Side-chain preferences of a minibinder against a Sphingomonadales VCBS repeat-containing protein

A surface that mixes aromatic, aliphatic and polar groups poses a double problem: a binder must fit its shape and also compensate for any hydrogen bonds to water that it displaces. The target here, a VCBS repeat-containing protein from Sphingomonadales, presents such a surface to a helical minibinder of 83 residues.

Target sequence, possibly a single domain: MIATMVLALFGQAASAPAQLPHGVLYDYYEAAQMCDGMGALGELTIYPEFAQLVDLNGDGVPDVIVDYAGLSCSGGASLYAAGSSGYPLKIYLGGATELEPAYETAVRGWSLLDTPDGPALELVTAGGSACGTANRSQSCSFQLSWYRNGFMEGPRRAAR

Starting binder: VEKEIEEIEEVVKEQGITEEEFEAALKDGLRFFKRQLKKFEKEVEGKSGEEKEKLFEEFLKQQLRIFRQHLKLLKEIKKMAQQ

Predicted structure:
Amino acid sequence: MIATMVLALFGQAASAPAQLPHGVLYDYYEAAQMCDGMGALGELTIYPEFAQLVDLNGDGVPDVIVDYAGLSCSGGASLYAAGSSGYPLKIYLGGATELEPAYETAVRGWSLLDTPDGPALELVTAGGSACGTANRSQSCSFQLSWYRNGFMEGPRRAAR
Amino acid sequence: VEKEIEEIEEVVKEQGITEEEFEAALKDGLRFFKRQLKKFEKEVEGKSGEEKEKLFEEFLKQQLRIFRQHLKLLKEIKKMAQQ
């Protein structure tokens, strides 16, 4: 056997912006495997919202916001949901090779904010004592921003 | 299997996927494939050779379908990376 094999890997572009963090690719492959396992009806649709590129830590390399609400499997309407907490949201730093996200939570919604210190996120999460709501159905909200070497959560408050 | 390969070729042409992009995606897909192959081998342990061959064909079709969708994801990310 030839010790040299034909490798499709010879033409790598390790620094290209189109390369996804390894964790994003793993999230996709696990989600796709799960959907295909739904039998003949398991067709996965990937919406643009699934992976959004934003430079959140100011290093000039786009980071990736992964929102599981951007996945739909025809064989399972709520396959990727986190129950009443909404859907997983994960943030991977651009160029990351580790599988663990830099931030992870379950959200009912989120949006990007422009702040004087750069982009931040407004997260909407399940309610309760963390933000002084009577029950889980009245959501909390808080800001998420990059500070020094990690994401920092702002004060939680009742979402309006 | 031939159908799944044809579908991959069609996506490559439709999406304008370069040879370099395809090779990078294939590298990542092979990493996932290796993990799934280990699971498959355990699942078919003890089955006849004929049964294993049938199941492997279905397994390979599944992996090719997943890889096809990876190529579509690559296009969405490339589109977002453009200014």

All structures and outcomes come from computation, and none is measured in an assay. Mutations are always in the binder, and each design is built on and compared with the baseline, the best design so far. The first baseline is the starting binder, which has no reliably predicted position on the target.

If E20R in helix 2 and A81V in helix 3 are applied, predicted binding stays about flat. Neither the charge reversal nor the larger side chain yields a dependable complex, and the baseline is unchanged.

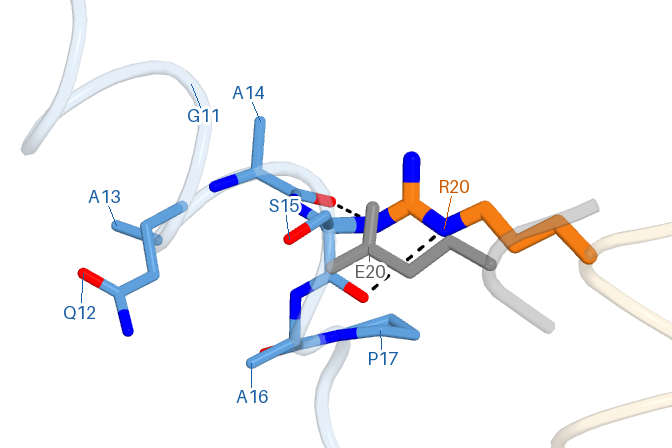
E20R, with the old side chain in gray, the new one in orange and target residues Gly11 to Pro17 in blue. Each close-up shows one of several predicted models, with close polar atoms joined by dashes; the text counts only contacts that most of the models share.

Once D28L, Q62F and L73M are introduced, the design is predicted to bind more weakly. Two polar side chains become hydrophobic, but the binder's placement remains uncertain, so no contact can explain the decline.

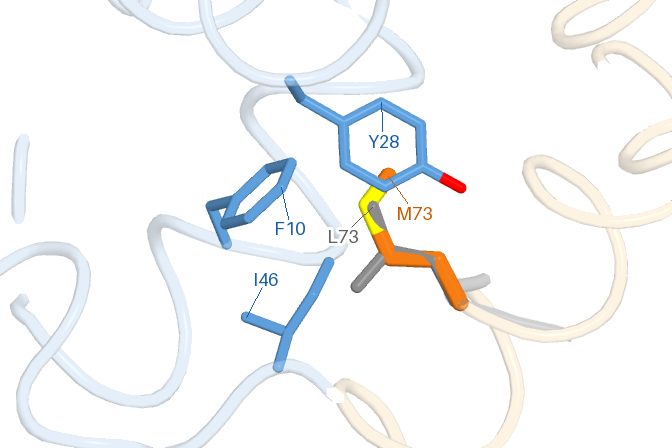
L73M near target Phe10, Tyr28 and Ile46, with the old binder overlaid on the new pose.

The design with F32R, L74F and I77P shows a loss of predicted affinity. Proline lacks a backbone NH and may disturb helix 3, although there is no trustworthy complex in which to check this.

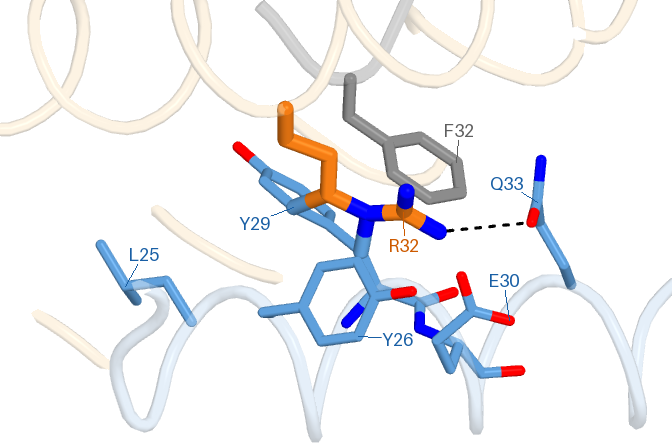
F32R beside target Leu25, Tyr26, Tyr29, Glu30 and Gln33.

If Q36S and R65V are applied, computed binding goes down. Both shorten long polar side chains, one in helix 2 and one in helix 3, but their partners cannot be assigned.

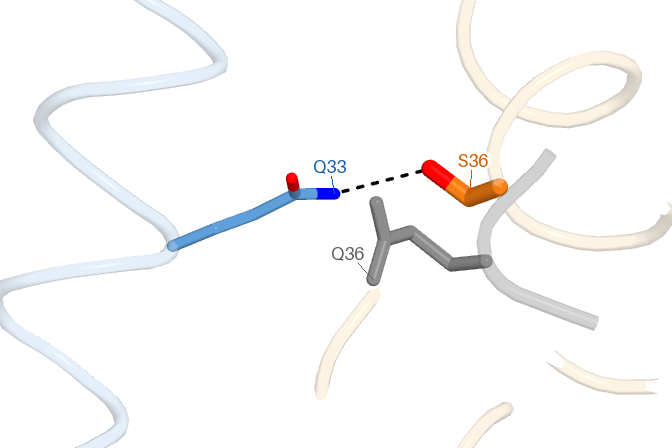
Q36S beside target Gln33.

With K27H and R65F in place, the binder is expected to be weaker. Each exchanges a positive charge for a ring. The docking is still unresolved, and the starting binder remains the baseline.

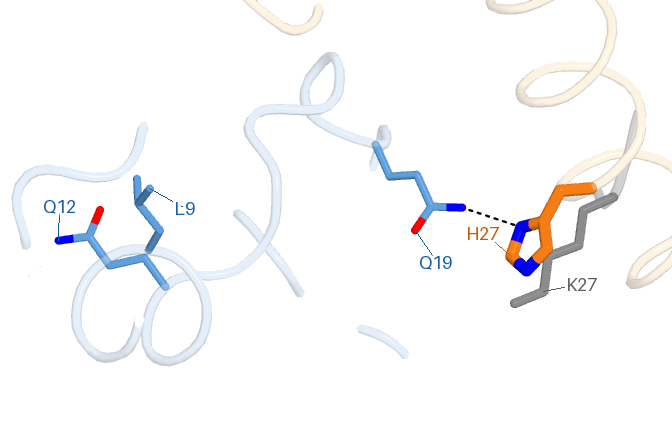
K27H near target Leu9, Gln12 and Gln19.

Combining K27E with I66V gives a large gain in predicted affinity, and this design becomes the baseline. A defined complex emerges, with Val66 of helix 3 resting against target Tyr29, Ala32 and Gln33, while binder Glu27 only grazes target Ala14. Valine is one carbon smaller than isoleucine and may let the helix sit closer, though neither mutation is tested alone.

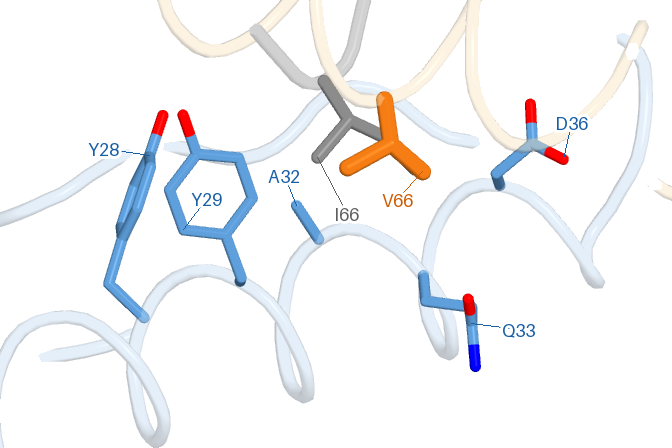
I66V among target Tyr28, Tyr29, Ala32, Gln33 and Asp36.

If R31K, V66I and I77R are applied, predicted binding falls sharply. In the baseline, binder Arg31 lies against target His22, binder Ile77 against target Tyr28, and binder Val66 over target Ala32 and its neighbors. The mutant can no longer be placed reliably. This fits a preference for valine at 66, but charging the hydrophobic contact at 77 could also be responsible.

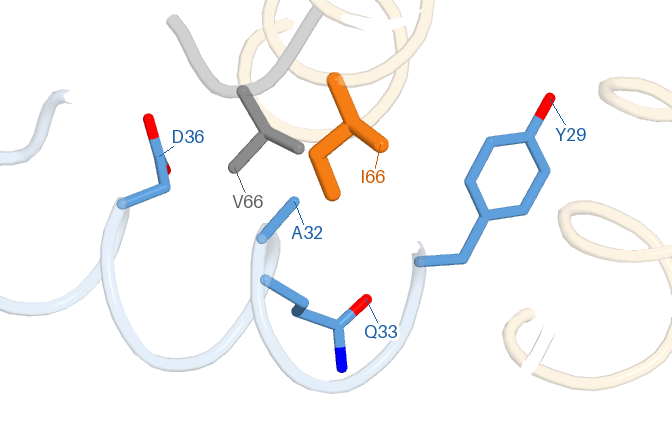
V66I among target Tyr29, Ala32, Gln33 and Asp36.

Once E6K, L55E and L73Q are introduced, the binder is predicted to be much tighter, and all three carry forward. Positions 6 and 55 make no persistent target contact before or after. Binder Leu73 packs against target Tyr28, Leu44 and Ile46, whereas glutamine keeps the Ile46 contact and hydrogen-bonds to the Leu44 backbone. Binder Met80 also gains contact with target Pro48. Satisfying a backbone polar group plausibly helps, although the two charge changes may contribute.

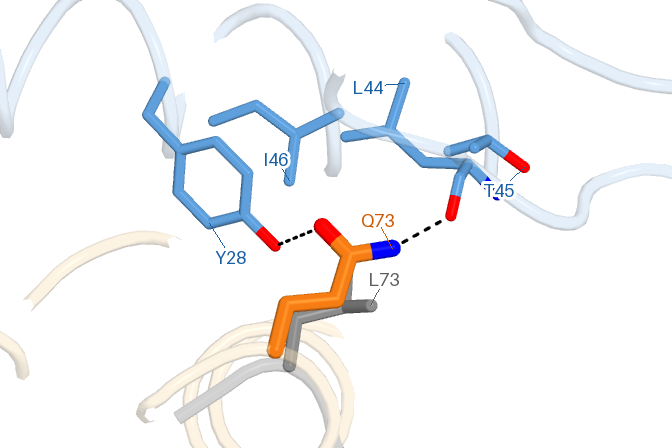
L73Q near target Tyr28, Leu44, Thr45 and Ile46.

The design with F32Y, H70M and I77L suffers a large loss of predicted affinity. Binder Tyr32 adds hydrogen bonds to target Glu30 and Gln33, and Leu77 meets target Tyr28 as isoleucine does. Binder Met70 still covers target Tyr28 and Tyr29 but lacks histidine's hydrogen bond to Tyr29. That missing bond is a plausible cause, since the design declines despite new contacts elsewhere.

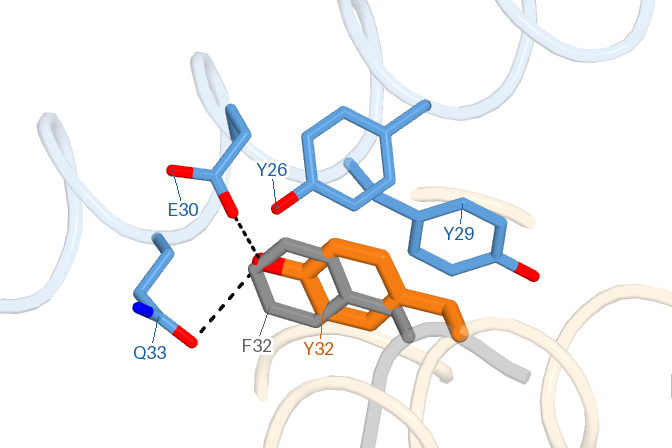
F32Y beside target Tyr26, Tyr29, Glu30 and Gln33.

If R35E, H70F and M80L are applied, computed binding drops steeply. Binder Glu35 gains a hydrogen bond to target Tyr26 but gives up arginine's contact with target Leu99. Binder Phe70 loses the hydrogen bond to target Tyr29. Binder Met80 spans target Ile46, Pro48, Phe50 and Ala51, of which leucine reaches only Ile46 and Ala51. The binder also shifts, and its Gln83 releases the backbone of target Ala51 and Leu53, so several losses may add up.

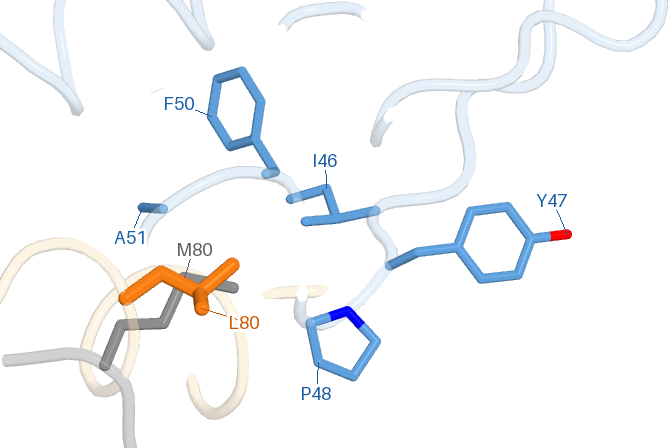
M80L near target Ile46, Pro48, Phe50 and Ala51, with the old binder overlaid on the new pose.

Once F32Y, Q73D and I77F are introduced, the design is predicted to bind more tightly and becomes the baseline. Binder Tyr32 keeps phenylalanine's packing and adds hydrogen bonds to target Glu30 and Gln33. Binder Asp73 exchanges the bond to the target Leu44 backbone for one to target Tyr28. Binder Phe77 extends beyond target Tyr28 to Leu20, Leu25 and Ile46, suggesting that the ring fills this hydrophobic patch better. Together these appear to outweigh a lost salt bridge between binder Lys72 and target Glu43. F32Y also occurs in a rejected design, a reminder that a combination's outcome does not judge each member.

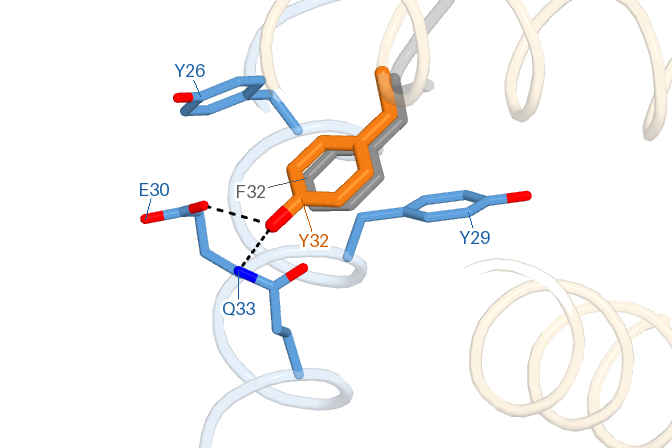
F32Y with target Tyr26, Tyr29, Glu30 and Gln33.

Y32F, H70F and D73L together bring a large loss of predicted affinity. Much of the packing survives in a shifted pose, but the side-chain hydrogen bonds from these positions to target Glu30, Gln33, Tyr29 and Tyr28 disappear. Hydrophobic coverage alone seems insufficient for this tyrosine-rich helix.

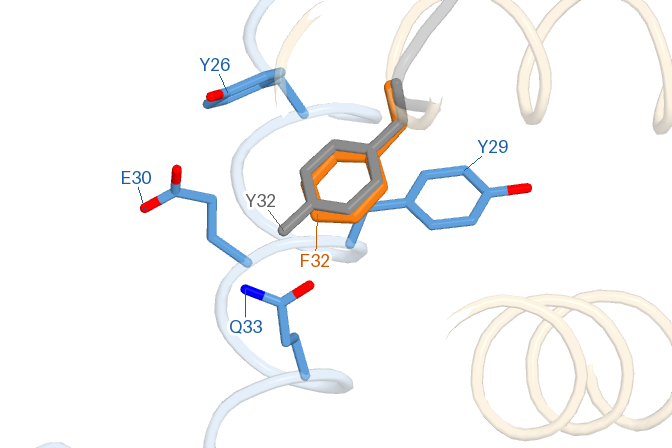
Y32F near target Tyr26, Tyr29, Glu30 and Gln33, with the old binder overlaid on the new pose.

If R31H, Q62N and H70W are applied, modelled binding goes down. Binder His31 loses arginine's contact with target His22, though its backbone bonds to target Tyr26. The shorter Asn62 keeps a hydrogen bond to target Asp36 but no longer reaches target Gln33. Binder Trp70, which also has a ring NH, retains histidine's contacts as the pose shifts. Keeping the bond to target Tyr29 may explain why this decline is milder than those involving methionine or phenylalanine at 70.

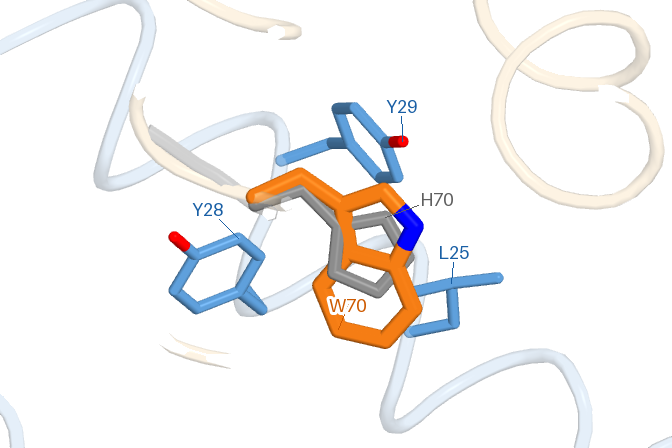
H70W near target Leu25, Tyr28 and Tyr29, with the old binder overlaid on the new pose.

With A25E, M80L and A81G in place, the binder is expected to be much weaker. Position 25 only brushes target Tyr29 in either form. Binder Leu80 loses contact with target Ile46 and Phe50, and Gly81 gives up most of alanine's contact with target Leu20. Poorer packing and glycine's low helix propensity may both loosen the end of helix 3.

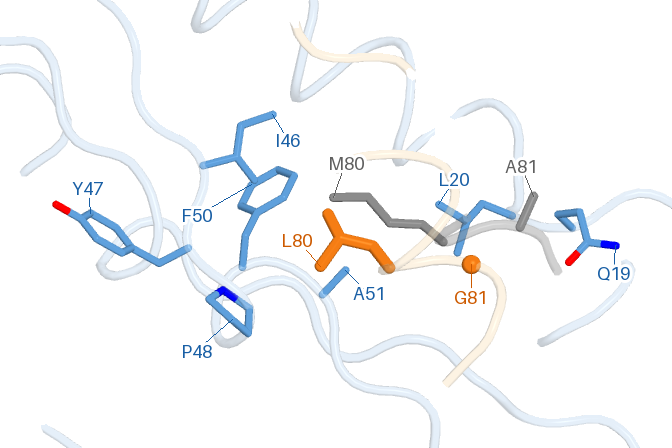
M80L and A81G near target Leu20, Ile46, Pro48, Phe50 and Ala51.

The design with R31N, M80Y and Q83S loses predicted affinity. Binder Asn31 does not maintain the contact with target His22. Binder Tyr80 keeps target Ala51 but trades Ile46, Pro48 and Phe50 for Leu20 and Leu53. Binder Ser83 still touches target Leu53, yet seems too short to form glutamine's hydrogen bonds to the target backbone.

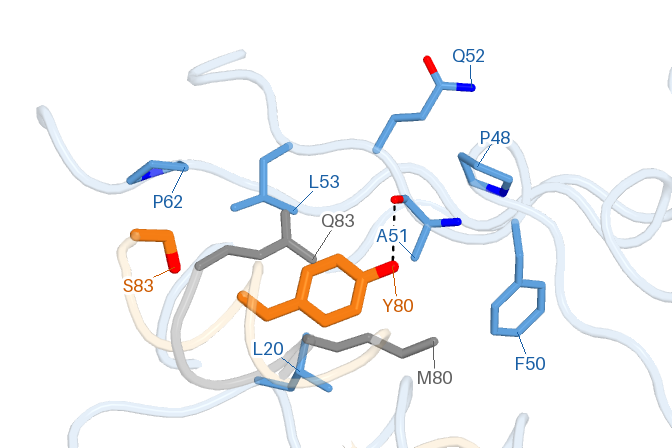
M80Y and Q83S near target Leu20, Pro48, Phe50, Ala51, Gln52 and Leu53.

If Q62T, H70K and D73L are applied, predicted binding falls sharply. The replaced residues hydrogen-bond to target Gln33, Asp36, Tyr29 and Tyr28, and without them no dependable complex is found. Disruption of this polar series along helix 3 is a likely cause, but the individual effects cannot be separated.

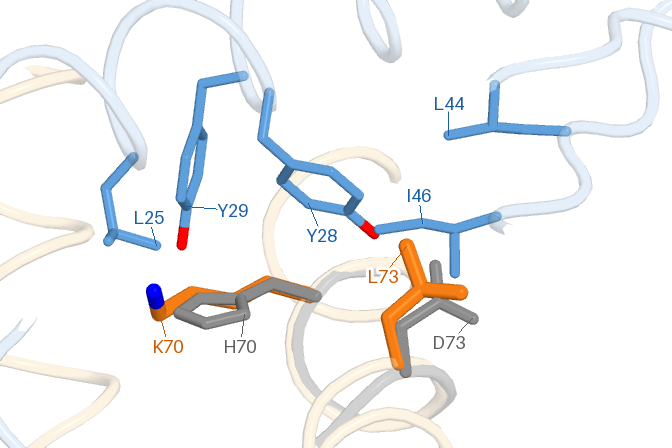
H70K and D73L near target Leu25, Tyr28, Tyr29, Leu44 and Ile46, with the variant overlaid on the earlier pose.

Once D73K and M80W are introduced, the binder is computed to be much weaker. Binder Lys73 touches target Ile46 but loses both the hydrogen bond and the packing with target Tyr28. Binder Trp80 gains target Leu20 at the expense of Pro48. Binder Gln69, His70 and Glu76 also lose contacts, suggesting that the larger side chains unsettle the helix's fit.

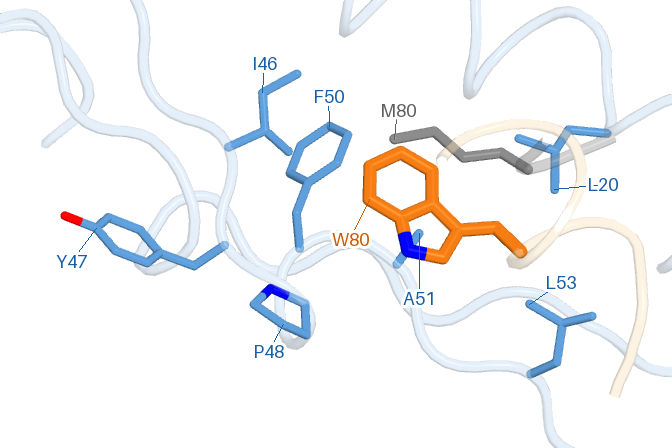
M80W among target Leu20, Ile46, Pro48, Phe50 and Ala51.

Combining H70F, D73L and M80F gives a large loss of predicted affinity. Binder Phe80 keeps all of methionine's partners and adds target Leu20. However, the pose shifts, and positions 70 and 73 lose their side-chain hydrogen bonds to target Tyr29 and Tyr28. The extra packing apparently cannot compensate.

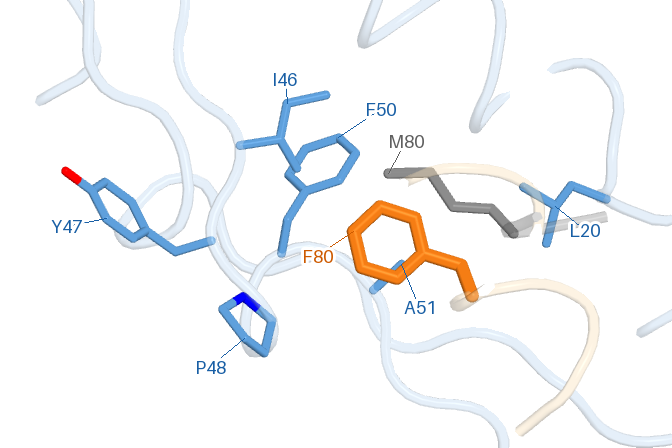
M80F among target Leu20, Ile46, Pro48, Phe50 and Ala51.

The best design overall carries E6K, K27E, F32Y, L55E, I66V, L73D and I77F relative to the start. It is predicted to bind far better than the starting binder, through a confidently modelled interface on helices 2 and 3.

Final binder: VEKEIKEIEEVVKEQGITEEEFEAALEDGLRYFKRQLKKFEKEVEGKSGEEKEKEFEEFLKQQLRVFRQHLKDLKEFKKMAQQ

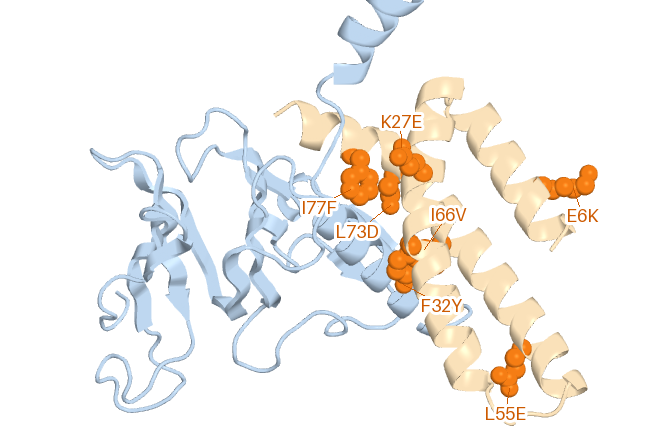
The final complex, with the target in pale blue, the binder in pale orange and side chains that differ from the start as orange spheres.

The predictions favor a binder that meets the target's tyrosine-rich helix with side chains able both to pack and to hydrogen-bond: His70 for target Tyr29, Asp73 for target Tyr28, and Tyr32 for target Glu30 and Gln33. Hydrophobic positions appear to need matched sizes, with a compact Val66 over target Ala32, an aromatic Phe77 across target Leu20, Leu25, Tyr28 and Ile46, and a flexible Met80 beside target Pro48 and Phe50. At the edges, long polar side chains are favored, with binder Arg31 reaching target His22 and binder Gln62 and Gln83 bonding to the target backbone.

The predictions disfavor nonpolar replacements for binder His70, leucine or lysine at 73, branched or aromatic replacements for Met80, and shortened edge residues. Because every design changes several positions, these preferences remain inferences. The most consistent is to avoid trading hydrogen bonds to target Tyr28 and Tyr29 for more hydrophobic surface.